The target is RsbW, a serine-protein kinase from the Bacteroidota/Chlorobiota group. The site considered here is mostly beta strand, with neighbouring loops and a little helix, and it mixes charged and hydrophobic side chains.

Target sequence: MEKINKIRVSSSTKNLAKLRNFIEKNAIDSGIDDSTINQIIMSVDEACTNIIKHAHKFNENETIDVETKSDKGQFKIILMYKGKGFDPNDLSSPDMKEYFNNFKVGGLGVPIMKKFMNKIEYVRLNSDKNFLTLIKYL

The binder is a nanobody of 115 residues, which starts as: EVQLVESGGGLVQAGESLRLSCAASGSTDDIHAMGWYRQPPGKQREGVAAIMGSGDTYYAESVKGRFAISKANAKNTVYLQMNSLRPEDTAVYYCKVYTFYADYWGQGTQVTVSS

This is the structural model for those sequences.
């Protein structure tokens, strides 16, 4: 019987609790302590909130695919989503400038992700597939 | 700044293989992902494959199982092994790198697959 390390949720803030439980279970199974789990969950919450608001514009017909991987002393959370994404590492891009303009009142999730995660990786294969990876060292 | 040089393109018959290379130079310590994109004749540029600094790979559905992306032990070179080529794989192939400051594109290399 394979471990469940993937989940698909509709793009709705109502699903953040379900996603948090999924992340927590997989992190516990990987031997991660509570303080680190909380840091991971806060980072995933910020990432998903940004996707819901910015890429999906609250369209609940959109989905976010989430996968966890634990290997080589790392715990990874991989978010795959359609729409206009942005590379949180590229501070000079037009996409990042649009992100800041759209979220200036509500604060910025990128500093939280960068504070709590050891690495953030991003790639966009085409106009409608984005892969965002949050990596915590164990 | 990062400079990219693609190589390995050419003319081949359907069913044959090619291997593309992309060598990055300059400020390469900040690279967190690399990828291959292509622009078929008369169409928009589309993503083909990507490899993360952490080693994870991603592929467009049209090439999954036929193409393989990899990187050299030196983190500065990415490869695209293209097997079982089809005429619809004909395109200019571009290397792209993602850094912590900016994204960079190569000049492109032509791949032509005849039937």
């Amino acid at each position: 019987m394979e471990k469940i390390n993937k989940i698909r949720v509709s793009s709705s803030t109502k699903n953040l609790a379900k996603l948090r439980n999924f992340i927590e279970k997989n992190a516990i199974d990987s031997g991660i302590d509570d303080s680190t789990i909380n840091q991971i969950i806060m980072s995933v919450d910020e990432a998903c909130t940004n996707i819901i608001k910015h890429a999906h514009k609250f369209n609940e017909n959109e989905t976010i695919d989430v996968e966890t991987k634990s290997d080589k002393g790392q715990f990874k959370i991989i978010l795959m989503y359609k729409g206009k994404g942005f590379d949180p590492n590229d501070l000079s891009s037009p996409d990042m400038k649009e992100y800041f303009n759209n979220f200036k009142v509500g604060g910025l999730g990128v500093p939280i992700m960068k504070k709590f995660m050891n690495k953030i990786e991003y790639v966009r294969l085409n106009s409608d597939k984005n892969f965002l990876t949050l990596i915590k060292y164990l | 700044e990062v400079q990219l040089v693609e190589s390995g393109g050419g003319l081949v018959q359907a069913g044959e293989s090619l291997r593309l290379s992309c060598a990055a130079s300059g400020s390469t310590d900040d690279i967190h992902a690399m990828g291959w994109y292509r622009q078929p004749p008369g169409k928009q540029r589309e993503g083909v494959a990507a490899i993360m600094g952490s080693g994870d790979t991603y592929y467009a559905e049209s090439v999954k199982g036929r193409f393989a992306i990899s990187k050299a032990n030196a983190k500065n070179t990415v490869y695209l092994q293209m097997n079982s080529l089809r005429p619809e794989d004909t395109a200019v192939y571009y290397c792209k790198v993602y850094t912590f400051y900016a994204d960079y594109w190569g000049q492109g290399t032509q791949v032509t697959v005849s039937s």

Residues are numbered sequentially along each chain, not by an antibody scheme. Every structure and binding outcome here is computed, and none is measured.

Trial 1. Hypothetically, would Y98T, in the binder's CDR3 loop, make it worse at binding the target or better?

Prediction: Worse. Neither the starting design nor this variant settles reliably on the target, so contacts cannot explain the decline. We keep the starting design.

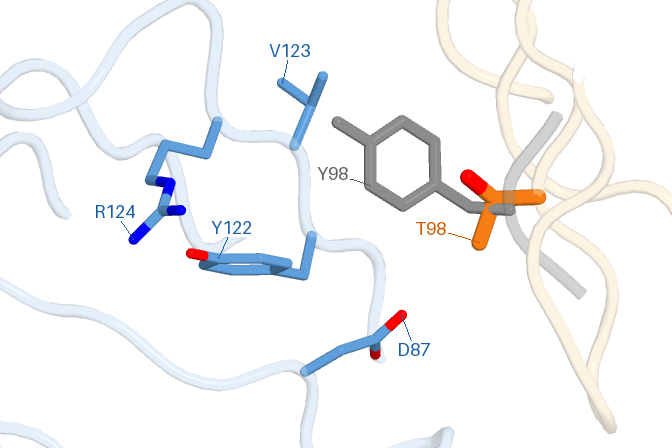
Y98T near target Asp87, Tyr122, Val123 and Arg124, with the old side chain gray, the new one orange and target residues blue. In every panel, a dashed line is a polar contact in that particular model; only those that persist from model to model count as bonds in the text.

Trial 2. Do H32N in CDR1 and D103G in CDR3, made together, cost us anything in binding?

Prediction: Yes, binding weakens. The binder gives up a ring and a negative charge, but with no dependable placement before or after, we cannot say which matters. The starting design stays.

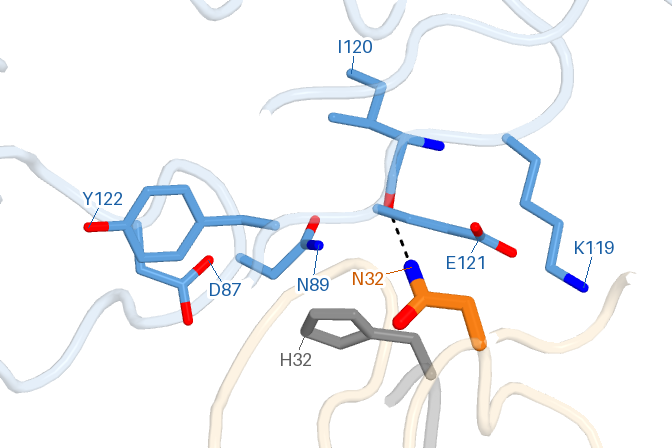
H32N with target Asp87, Asn89 and Lys119 through Tyr122.

Trial 3. Could you tell me whether T57K in CDR2, together with A102G in CDR3, tends to improve or spoil binding?

Prediction: The pair tends to improve it. The binder now takes a definite position, with its Gly102 grazing target Asp90 and Ser92 and its Lys57 making no lasting contact. Removing a methyl group may let CDR3 approach that target loop, though neither replacement is tested alone. Both are carried forward.

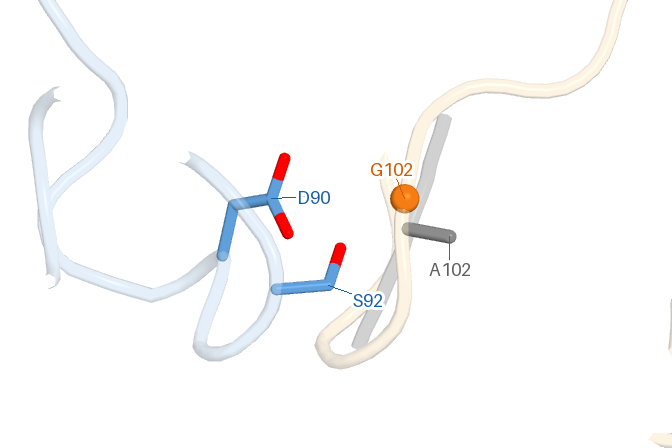
A102G with target Asp90 and Ser92.

Trial 4. On this new background, how would you classify binding after Y98T: increased, decreased or unchanged?

Prediction: Decreased. Binder Tyr98 rests against target Tyr122 and Val123 and hydrogen-bonds to the backbone of Arg124. With threonine the placement becomes uncertain, probably because the short side chain cannot reach that strand. The replacement is set aside.

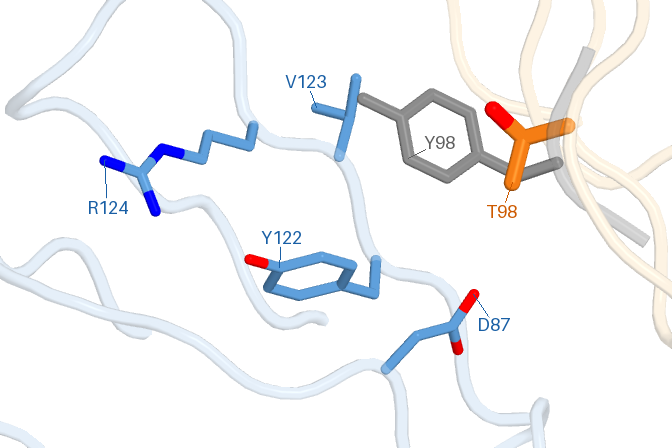
Y98T with target Asp87, Tyr122, Val123 and Arg124.

Trial 5. Would Y59W in CDR2, combined with Y98T, F100D and D103G in CDR3, disrupt binding?

Prediction: No, they enhance it. Binder Asp103 sits close to target Asp87 and Asp90, like charge against like, whereas Gly103 sheds the charge and hydrogen-bonds to Asp90 through its backbone. Binder Thr98 gives up tyrosine's strand contacts and lies against target Asn89, previously the partner of binder Phe100. The new Asp100 lightly meets target Lys114 and Lys119, suitable company for an acid. Binder Trp59, like the tyrosine before it, only brushes target Leu125.

Elsewhere, binder His32 leaves target Asp87, Glu121 and Tyr122 for Lys119, binder Asp30 gains a salt bridge to that lysine, and framework Glu46 meets target Asn126. Better charge matching and a rearranged interface may explain why threonine is now acceptable, but no single replacement can take the credit. All four join the best design so far.

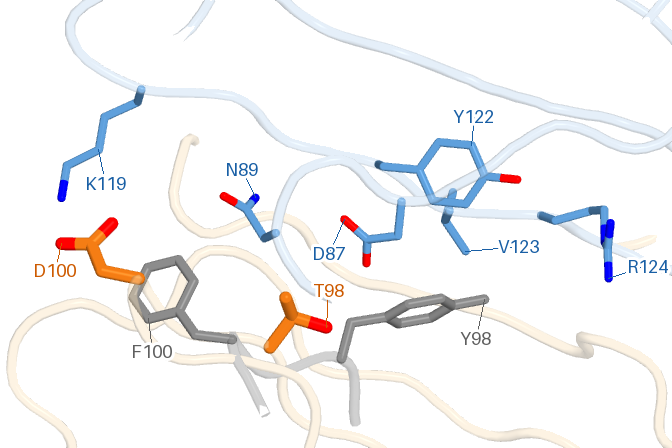
Y98T and F100D with target Asp87, Asn89, Lys119 and Tyr122 through Arg124.

Trial 6. True or false: M52R, in CDR2, would cost the binder some of its binding?

Prediction: True, and the loss is large. Binder Met52 lies against target Glu121 and Val123, and with arginine no reliable complex emerges. The nearby glutamate might seem inviting, but a bulky charged group probably fits poorly against the valine. Met52 stays.

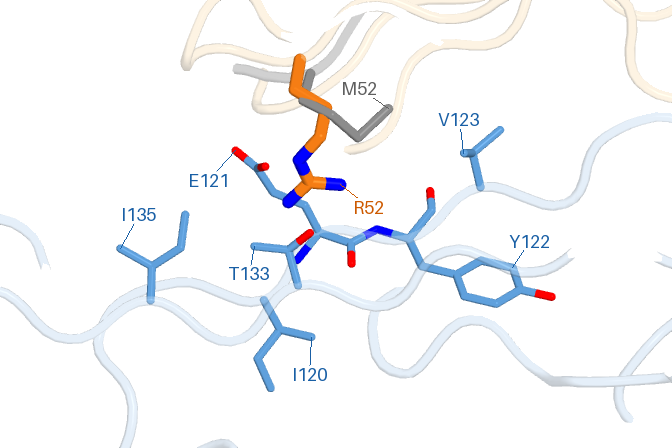
M52R, laid onto the earlier design's pose, with target Glu121, Val123, Thr133 and Ile135.

Trial 7. Suppose D100F restores the original CDR3 phenylalanine: would binding be worse or better?

Prediction: Much worse. Binder Asp100 has only glancing contact with target Lys114 and Lys119, yet the variant loses its defined position. Charge attraction acts without tight packing, which may be why an acid serves better here than a ring. We keep Asp100.

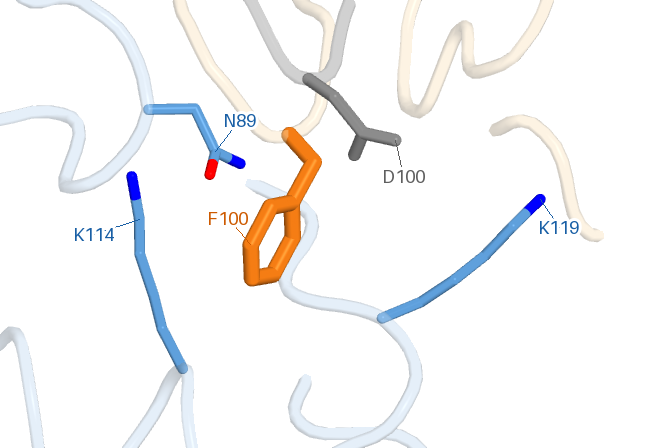
D100F with target Asn89, Lys114 and Lys119.

Trial 8. Does T98V, in CDR3, cost us anything in binding?

Prediction: Yes, a great deal. Binder Thr98 sits against target Asn89, while the valine variant cannot be placed with confidence. The two side chains are nearly the same shape, differing by a hydroxyl versus a methyl, so this polar neighbourhood seems to prefer the hydroxyl. Thr98 remains.

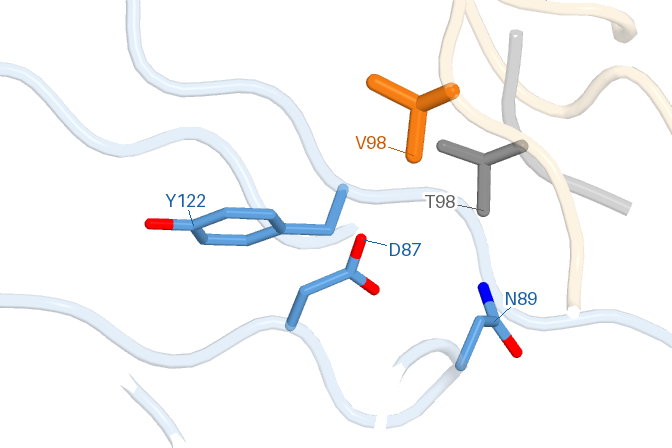
T98V with target Asp87, Asn89 and Tyr122.

Trial 9. Would you say that D56Q, in CDR2, tends to improve or spoil binding?

Prediction: It tends to spoil it badly. Binder Asp56 forms salt bridges with target Lys69 and Lys76. Neutral glutamine manages only a hydrogen bond to Lys69, and binder Ser54 loses its bond to Lys76 as well. These lysines appear to need a negative partner, and Asp56 is retained.

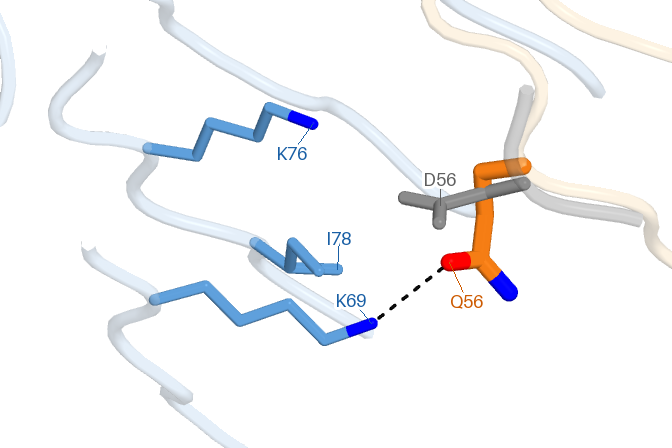
D56Q with target Lys69, Lys76 and Ile78.

Trial 10. With Y58F in CDR2 and G102P in CDR3, is binding increased, decreased or unchanged?

Prediction: Sharply decreased. Binder Tyr58 covers target Val123, Leu125 and Phe131, and binder Gly102 makes a backbone-to-backbone hydrogen bond with target Asn89. The variant has no dependable position. Proline restricts the backbone and lacks an amide hydrogen, making it a plausible culprit, but the missing tyrosine hydroxyl could also matter. Neither replacement is kept.

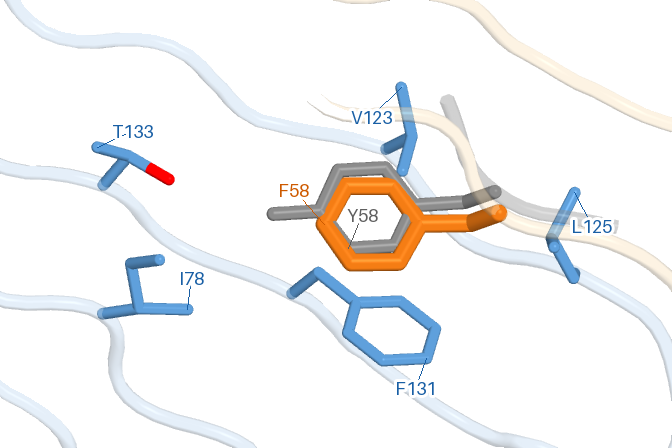
Y58F with target Ile78, Val123, Leu125 and Phe131.

Trial 11. Would D30E, in CDR1, disrupt binding?

Prediction: No, binding looks about the same. Either acid forms a salt bridge with target Lys119, whose flexible side chain presumably accommodates the extra length. With no clear gain, the binder keeps Asp30.

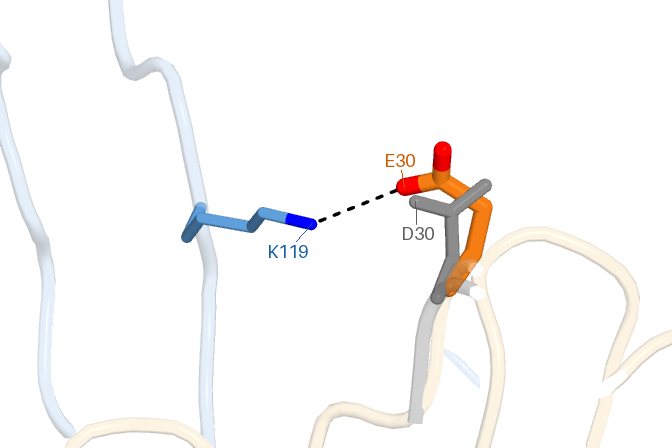
D30E with target Lys119.

Trial 12. True or false: Y58Q would cost the binder some of its hold on the target?

Prediction: True, much of it. The tyrosine ring lies over the hydrophobic patch of target Val123, Leu125 and Phe131, and with glutamine the binder finds no convincing fit. A flexible polar amide is probably a poor substitute for that broad surface. Tyr58 stays.

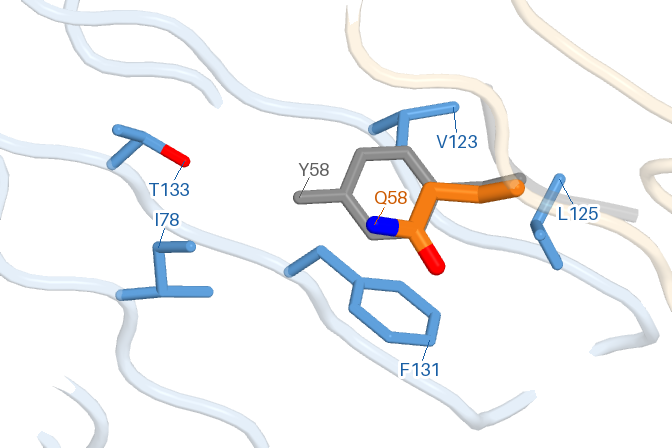
Y58Q with target Val123, Leu125, Phe131 and Thr133.

Trial 13. Hypothetically, would H32F, in CDR1, make binding worse or better?

Prediction: Far worse. Binder His32 nestles against target Asn89 and Lys119, whereas phenylalanine leaves the complex unresolved. Its ring is somewhat larger and lacks histidine's hydrogen-bonding nitrogens, which likely suits these polar neighbours poorly. The replacement is dropped.

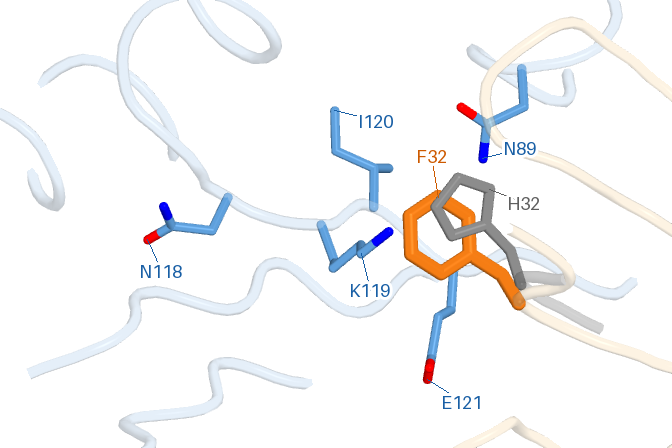
H32F, laid onto the earlier design's pose, with target Asn89 and Asn118 through Glu121.

Trial 14. Does H32N, this time alone, cost us any binding?

Prediction: No, it gains binding. In place of histidine's packing, binder Asn32 lightly contacts target Asn89, Lys119, Ile120 and Glu121. The backbones of binder Ser54 and Asp100 gain hydrogen bonds to target Lys76 and Lys114 respectively, while binder Gly103 loses its bond to target Asp90. A smaller polar residue may let the surrounding loops seat better. Asn32 enters the best design so far, although it belongs to the losing pair in trial 2, a reminder that a result depends on the rest of the sequence.

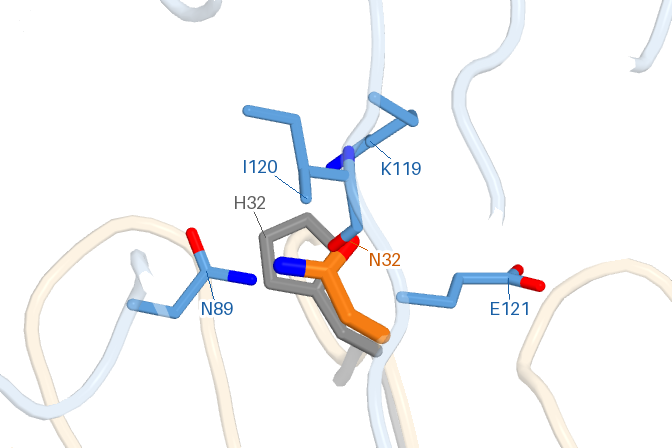
H32N with target Asn89, Lys119, Ile120 and Glu121.

Trial 15. Can you tell me whether I31A, in CDR1, tends to improve or spoil binding?

Prediction: It tends to improve it. Neither side chain touches the target consistently, so direct contacts do not explain the gain. Next door, binder Asp30 trades its salt bridge with target Lys119 for a hydrogen bond from its own backbone, suggesting a small adjustment of the loop. Ala31 is carried forward.

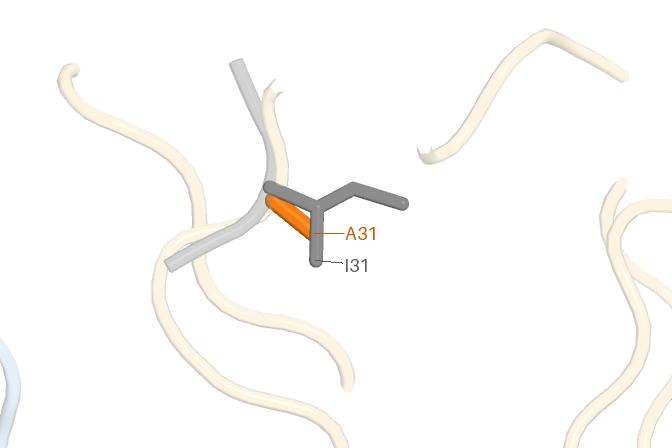
I31A, with no target residue close enough to be drawn.

Trial 16. How would you classify binding after Y58A: increased, decreased or unchanged?

Prediction: Greatly decreased. In the best design so far, Tyr58 presses on target Val123 and Phe131. Alanine's methyl is presumably too short to cover them, and the binder's position becomes unreliable. We keep the tyrosine.

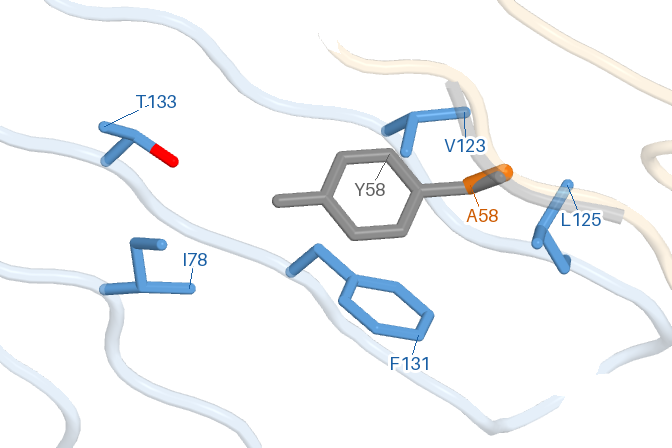
Y58A with target Ile78, Val123, Leu125 and Phe131.

Trial 17. Would Y58F together with G102K disrupt binding?

Prediction: Yes, binding is weakened. Binder Phe58 still lies on target Val123 and Phe131, and binder Lys102 preserves the backbone bond with target Asn89. Farther away, however, binder Asn32 loses a hydrogen bond to the backbone of target Ile120. The preserved contacts may explain why the loss is milder than in trial 10, but they do not reveal which replacement is responsible. Neither is adopted.

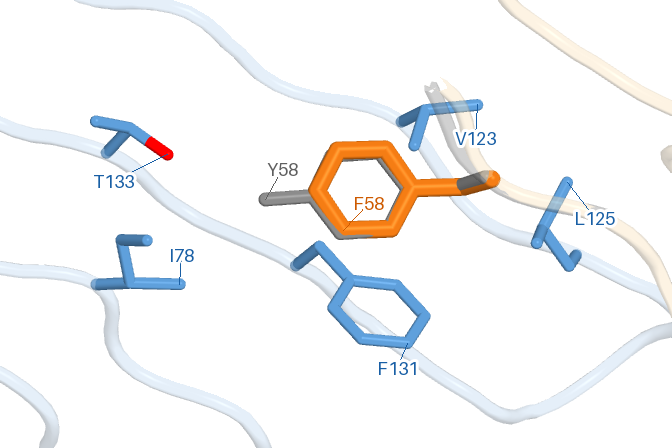
Y58F with target Val123, Leu125, Phe131 and Thr133.

The best design overall comes from trial 15 and is predicted to bind far better than the start, with a confidently modelled interface. It carries I31A, H32N, T57K, Y59W, Y98T, F100D, A102G and D103G.

Final sequence: EVQLVESGGGLVQAGESLRLSCAASGSTDDANAMGWYRQPPGKQREGVAAIMGSGDKYWAESVKGRFAISKANAKNTVYLQMNSLRPEDTAVYYCKVTTDYGGYWGQGTQVTVSS

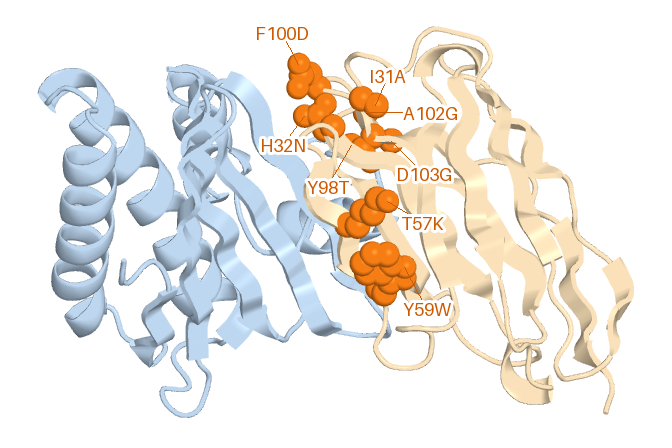
The whole final complex, with the target pale blue, the binder pale orange and side chains that differ from the start as orange spheres.

What, then, does this target want from a binder? In CDR2, the predictions favor hydrophobic cover for the target's strands: Met52 against Val123 and Glu121, and the Tyr58 ring against Val123 and Phe131. Beside these they favor an acid at binder position 56 for target Lys69 and Lys76, with binder Ser54 hydrogen-bonding to target Lys76 and Glu121. Framework Glu46 and Gly47 add contact with target Asn126.

In the other loops, they favor small or polar residues and matched charges. CDR1 does best with alanine at 31 and asparagine at 32, and either acid serves at 30 where compared. In CDR3, Thr98 meets target Asn89, Asp100 meets target Lys114 and Lys119, and Lys96 pairs with target Asp90. Binder Gly102 and Gly103 offer their backbones to target Asn89 and Asp90, with both bonds present in the final model.

The predictions argue against arginine at binder position 52, a neutral amide at 56, removing the ring at 58, and nonpolar replacements at 32, 98 or 100 in this arrangement. Less certainly, since the evidence comes from combined replacements, they also disfavor proline or lysine at 102, phenylalanine at 58, and an acid at 103 facing the target's acidic loop.